# Designing an antibody Fv against a 4Fe-4S binding protein

The starting antibody covered a short helix of the target, a 4Fe-4S binding protein, along with the flanking loops and part of a nearby strand. Every structure and outcome described here was computed rather than measured.

Target sequence: MASAGFDKEFSLKRCEVFVNEEFCKGCGICVHFCPREAIVLSEDFNSKGVNVPVPAHMEKCTGCRLCELYCPDFAIAVQEVT

Starting Fv: VH: QVQLQESGPGLVAPSQSLSITCTVSGFSLTRYVVNWVRQPPGKGLEWLGMIFPGGTTGYNSALKSRLSISKDNSKSQVFLKMNSLHTDDTARYYCARSTGISMFYWGQGTTLTVSS VL: DIVLTQSPASLSASVGETVTITCRASGNVDRFFAWYQQKQGKSPQLLVYYTDDLGDGVPSRFSGSGSGTQYSLKINSLQPEDFGSYYCQHDELFTSTFGGGTKLEIK

Numbering runs sequentially along each chain. Antibody residues are marked VH or VL, and each mutant was built on and compared with the running best.

## VH G to N at position 54

This CDR-H2 mutant ranked far worse. VH G54 had formed a backbone hydrogen bond with target C27, but with asparagine no reliable complex was predicted. A polar amide may have suited this loop contact poorly.

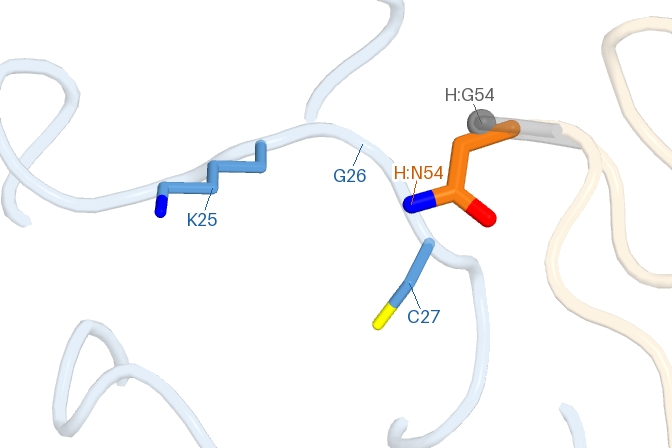
VH G to N at position 54 near target K25, G26 and C27, with the old residue gray, the new one orange and the target blue. Here and below, any dashes link polar atoms that lie close in one sampled model; the text goes by what most predictions agree on, which may be fewer bonds.

## VH T to L at position 30 and R to N at position 31

Together, these CDR-H1 changes were predicted to be severely damaging. VH T30 had hydrogen-bonded to target N51, while VH R31 bonded to the backbone of target L41 and S42 and lay against E43 and N51. Leucine lacks the hydroxyl and asparagine lacks arginine's reach, which may explain why no convincing pose emerged.

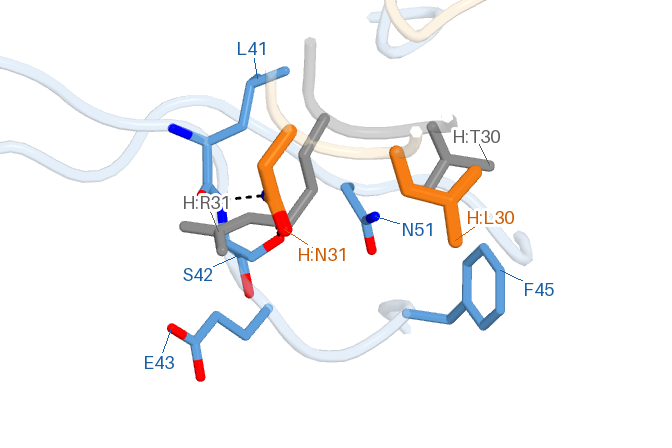
The changes at VH 30 and 31 beside target L41, S42, E43 and N51.

## VH V to I at position 33 and F to L at position 52; VL D to G at position 91

The mutant was expected to be a much weaker binder, and its placement was uncertain. All three original residues had met target H32 on the helix: VH V33 and F52 by packing, VL D91 by a hydrogen bond. Reshaping the histidine's surroundings so extensively may have been too much.

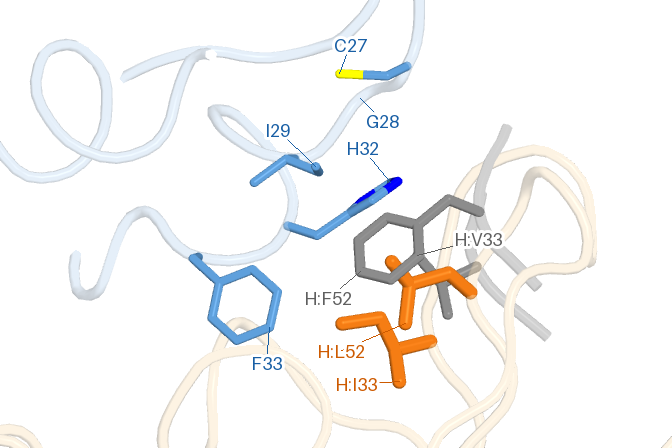
The changes at VH 33 and 52 near target I29 and H32.

## VH F to L at position 52 and G to S at position 100; VL Y to L at position 50

This combination was predicted to be tolerated, ranking about level with the running best, which was retained. VH L52 kept target I29 but lost H32. VH S100, in CDR-H3, preserved the backbone bond to target H32 and added a bond to the C34 backbone, perhaps compensating. VL L50 rested on target P35 and R36, as tyrosine had.

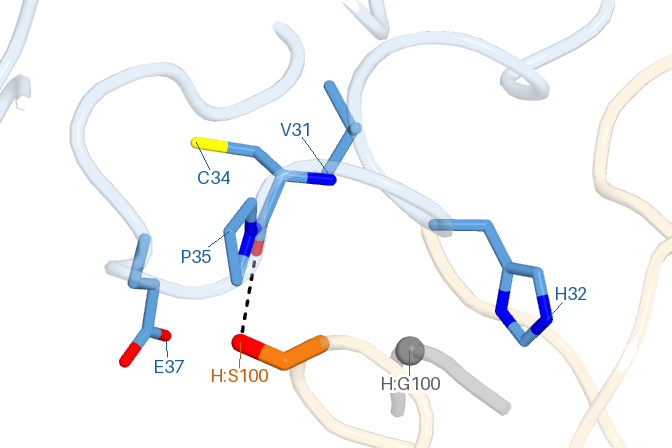
VH G to S at position 100 beside target H32 and C34.

## VH T to W at position 30 and R to L at position 31; VL F to Y at position 32

These changes ranked far worse, leaving no dependable pose. The VH substitutions replaced hydrogen-bonding residues with largely hydrophobic ones. The VL change added a hydroxyl to a ring that had nestled against target F33, P35 and L66. Either mismatch could have contributed.

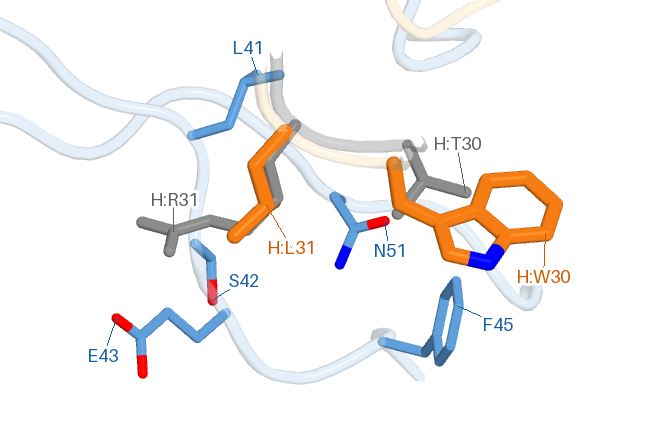
The changes at VH 30 and 31 near target L41, S42, F45 and N51.

## VH R to M at position 31 and G to M at position 54; VL Y to M at position 50

Much weaker binding was expected of this mutant, which could not be placed reliably. Methionine is long but cannot supply the side-chain hydrogen bonds of VH R31. The other changes altered contacts with target C27, P35 and R36, so the cause remained unresolved.

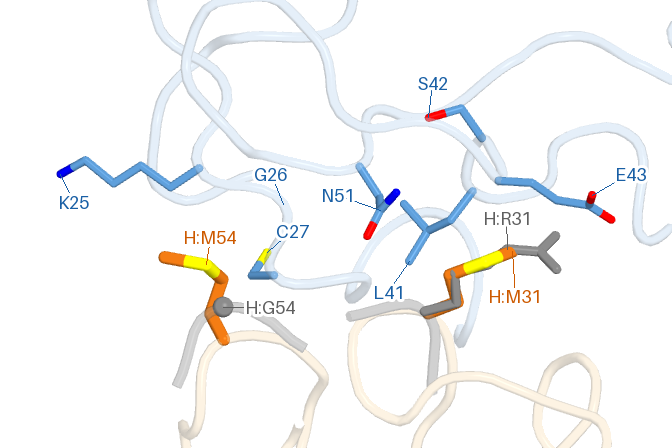
Methionines at VH 31 and 54 near target C27, L41 and S42.

## VH R to E at position 31

On its own, this change was predicted to be severely damaging, with no trustworthy pose. Glutamate cannot donate hydrogen bonds to the backbone of target L41 and S42, and its charge would probably repel target E43.

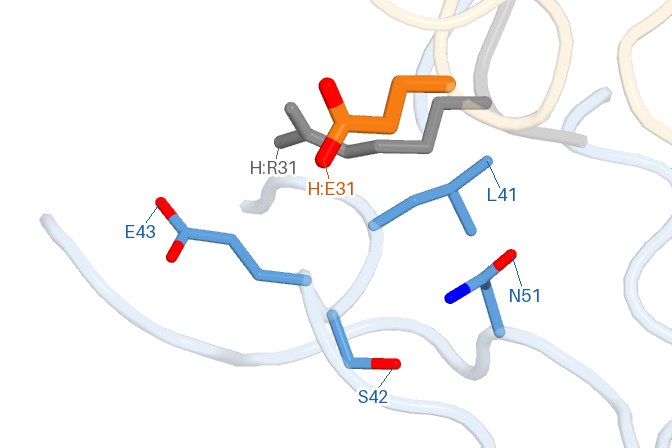
VH R to E at position 31 beside target L41, S42, E43 and N51.

## VH S to H at position 98 and T to I at position 99

This CDR-H3 mutant ranked worse. VH H98 packed against target H32, which serine had only grazed, while VH I99 remained as marginal to target E37 as threonine had been. These contacts did not explain the decline.

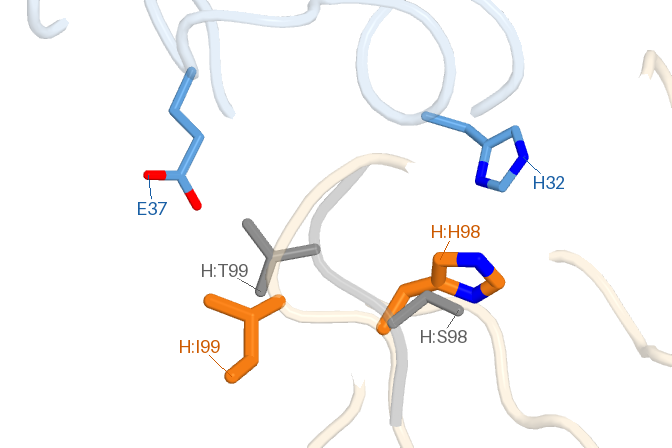
The changes at VH 98 and 99 near target H32 and E37, with the old binder superimposed on the new pose.

## VH F to R at position 104

The change was predicted to be advantageous and became the running best. Phenylalanine in CDR-H3 had only brushed target E37, whereas arginine formed a salt bridge with it, plausibly because the acidic loop residue now had a complementary partner. VL Y49 also gained contact with target E37 and VL D52 paired with target R36, although VH V33 lost target H32.

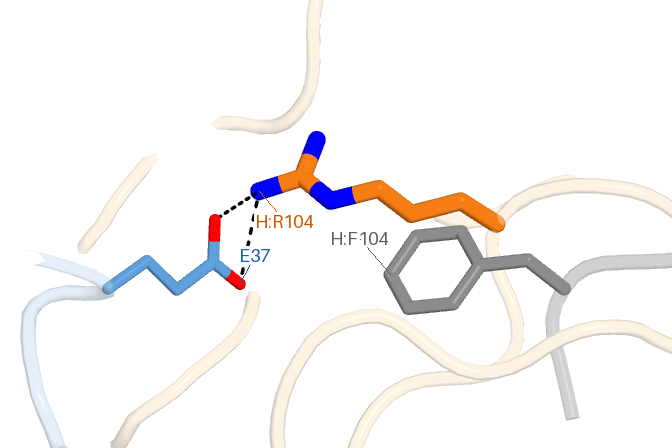
VH F to R at position 104 beside target E37.

## VH R to G at position 104

This mutant was expected to be a weaker binder. Glycine made no lasting target contact, and the loss of the salt bridge to target E37 supported the value of a positive charge here.

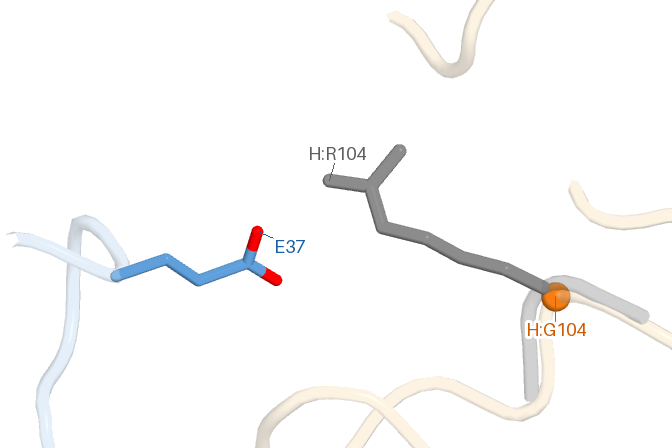
VH R to G at position 104 near target E37.

## VL F to L at position 33 and D to S at position 91

The pair ranked better and was carried forward. VL 33 had no stable target contact before or after, and serine in CDR-L3 gave up aspartate's hydrogen bond to target H32. Elsewhere, VH I101 gained packing on target H32 and VL Y49 on target R36. VL R31 no longer lay near the like-charged target R36, although VL D52 lost its salt bridge there. The benefit may therefore have been indirect.

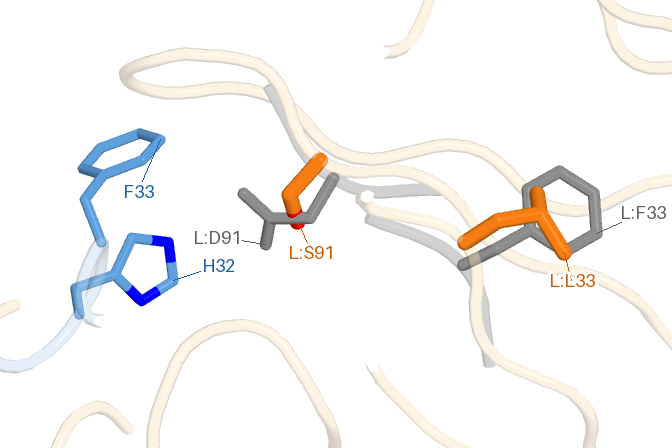
The changes at VL 33 and 91 near target H32 and F33.

## VH G to L at position 54 and I to T at position 101; VL R to G at position 31

Expected to be a stronger binder, this mutant became the running best. VH L54 traded glycine's backbone bond for packing along target K25, G26 and C27, so this position could accept a side chain after all. VH T101 kept its predecessor's backbone bond and packing with target H32 and also reached F33. VL 31 made no persistent contact in either form. The VL D52 salt bridge returned, while VH P53 lost target G28. No single change could be credited.

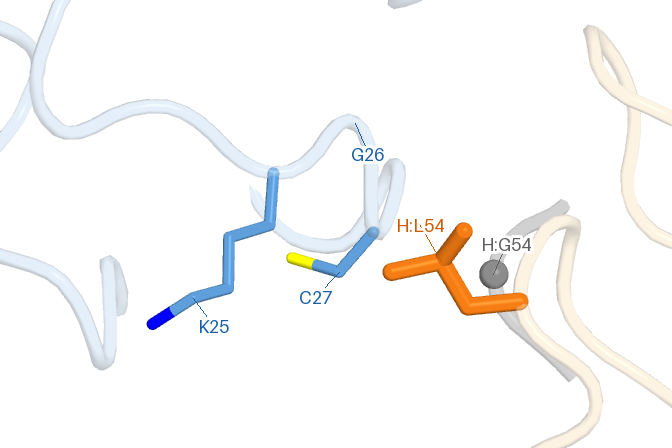
VH G to L at position 54 against target K25, G26 and C27.

## VH R to T at position 31 and R to H at position 104; VL F to I at position 94

These changes were predicted to be damaging. VH T31 still touched target L41 and N51 but lacked arginine's backbone bonds. VH H104 offered target E37 a hydrogen bond and packing in place of a salt bridge. VL I94 lost phenylalanine's contact with target I29, and VH T101 lost target F33. The shorter side chains apparently gave up too much.

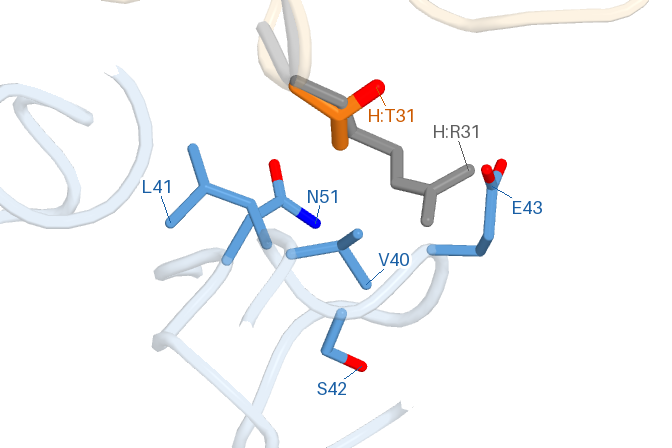
VH R to T at position 31 near target L41, S42 and N51.

## VH L to T at position 54 and R to E at position 104

This mutant ranked worse. The smaller VH T54 kept target G26 and C27 but no longer reached K25. VH E104 lost contact with target E37, as might be expected between like charges.

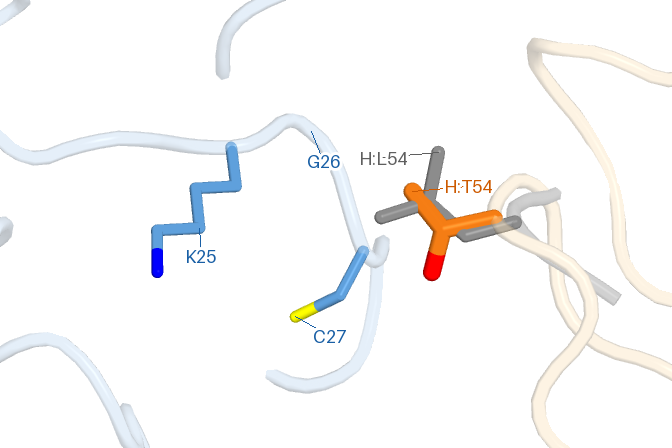
VH L to T at position 54 beside target K25, G26 and C27.

## VL Y to D at position 49

Weaker binding was predicted for this framework change. Tyrosine had lain against target R36 and E37 and hydrogen-bonded to K60; aspartate held none of these contacts. The salt bridge from VH R104 to target E37 also disappeared, suggesting that the ring had helped organize this patch.

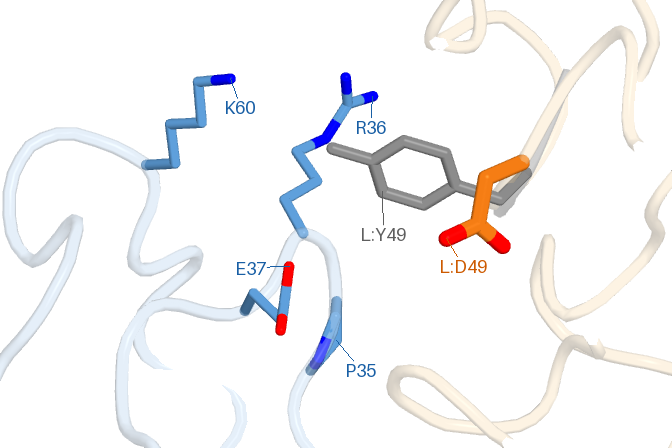
VL Y to D at position 49 near target R36, E37 and K60.

## The final design

The overall best carried VH G to L at position 54, I to T at position 101 and F to R at position 104, with VL R to G at position 31, F to L at position 33 and D to S at position 91. It ranked far better than the starting Fv, and its interface was predicted with confidence.

Final Fv: VH: QVQLQESGPGLVAPSQSLSITCTVSGFSLTRYVVNWVRQPPGKGLEWLGMIFPLGTTGYNSALKSRLSISKDNSKSQVFLKMNSLHTDDTARYYCARSTGTSMRYWGQGTTLTVSS VL: DIVLTQSPASLSASVGETVTITCRASGNVDGFLAWYQQKQGKSPQLLVYYTDDLGDGVPSRFSGSGSGTQYSLKINSLQPEDFGSYYCQHSELFTSTFGGGTKLEIK

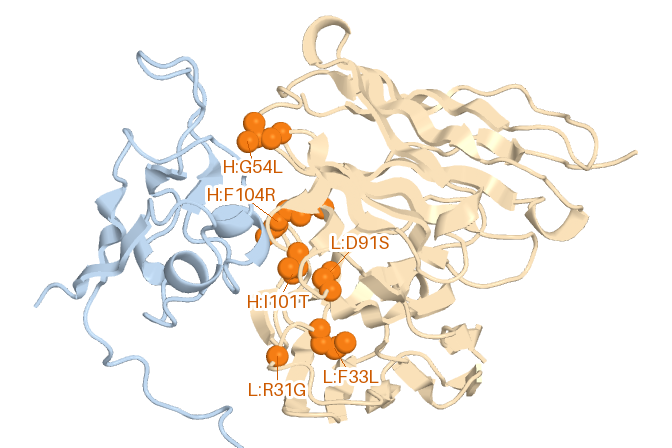
The final complex, with the target pale blue, the binder pale orange and the changed side chains as orange spheres.

## What the predictions favored

The predictions favored a long hydrogen-bond donor, arginine, at VH 31 for the backbone of target L41 and S42. They also favored arginine at VH 104 opposite target E37, with tyrosine at VL 49 alongside. In the best design, acidic VL D52 and D53 paired with target R36.

The target helix, at I29, H32 and F33, was held by hydrophobic packing, notably from VH F52 and VL F32 and F94, and by backbone bonds from VH 100 and 101. Leucine at VH 54 suited the loop from target K25 to C27, though it was tested only alongside other changes.

The clearest things to avoid were acidic residues at VH 31 or VL 49, asparagine at VH 54 and loss of the positive charge at VH 104.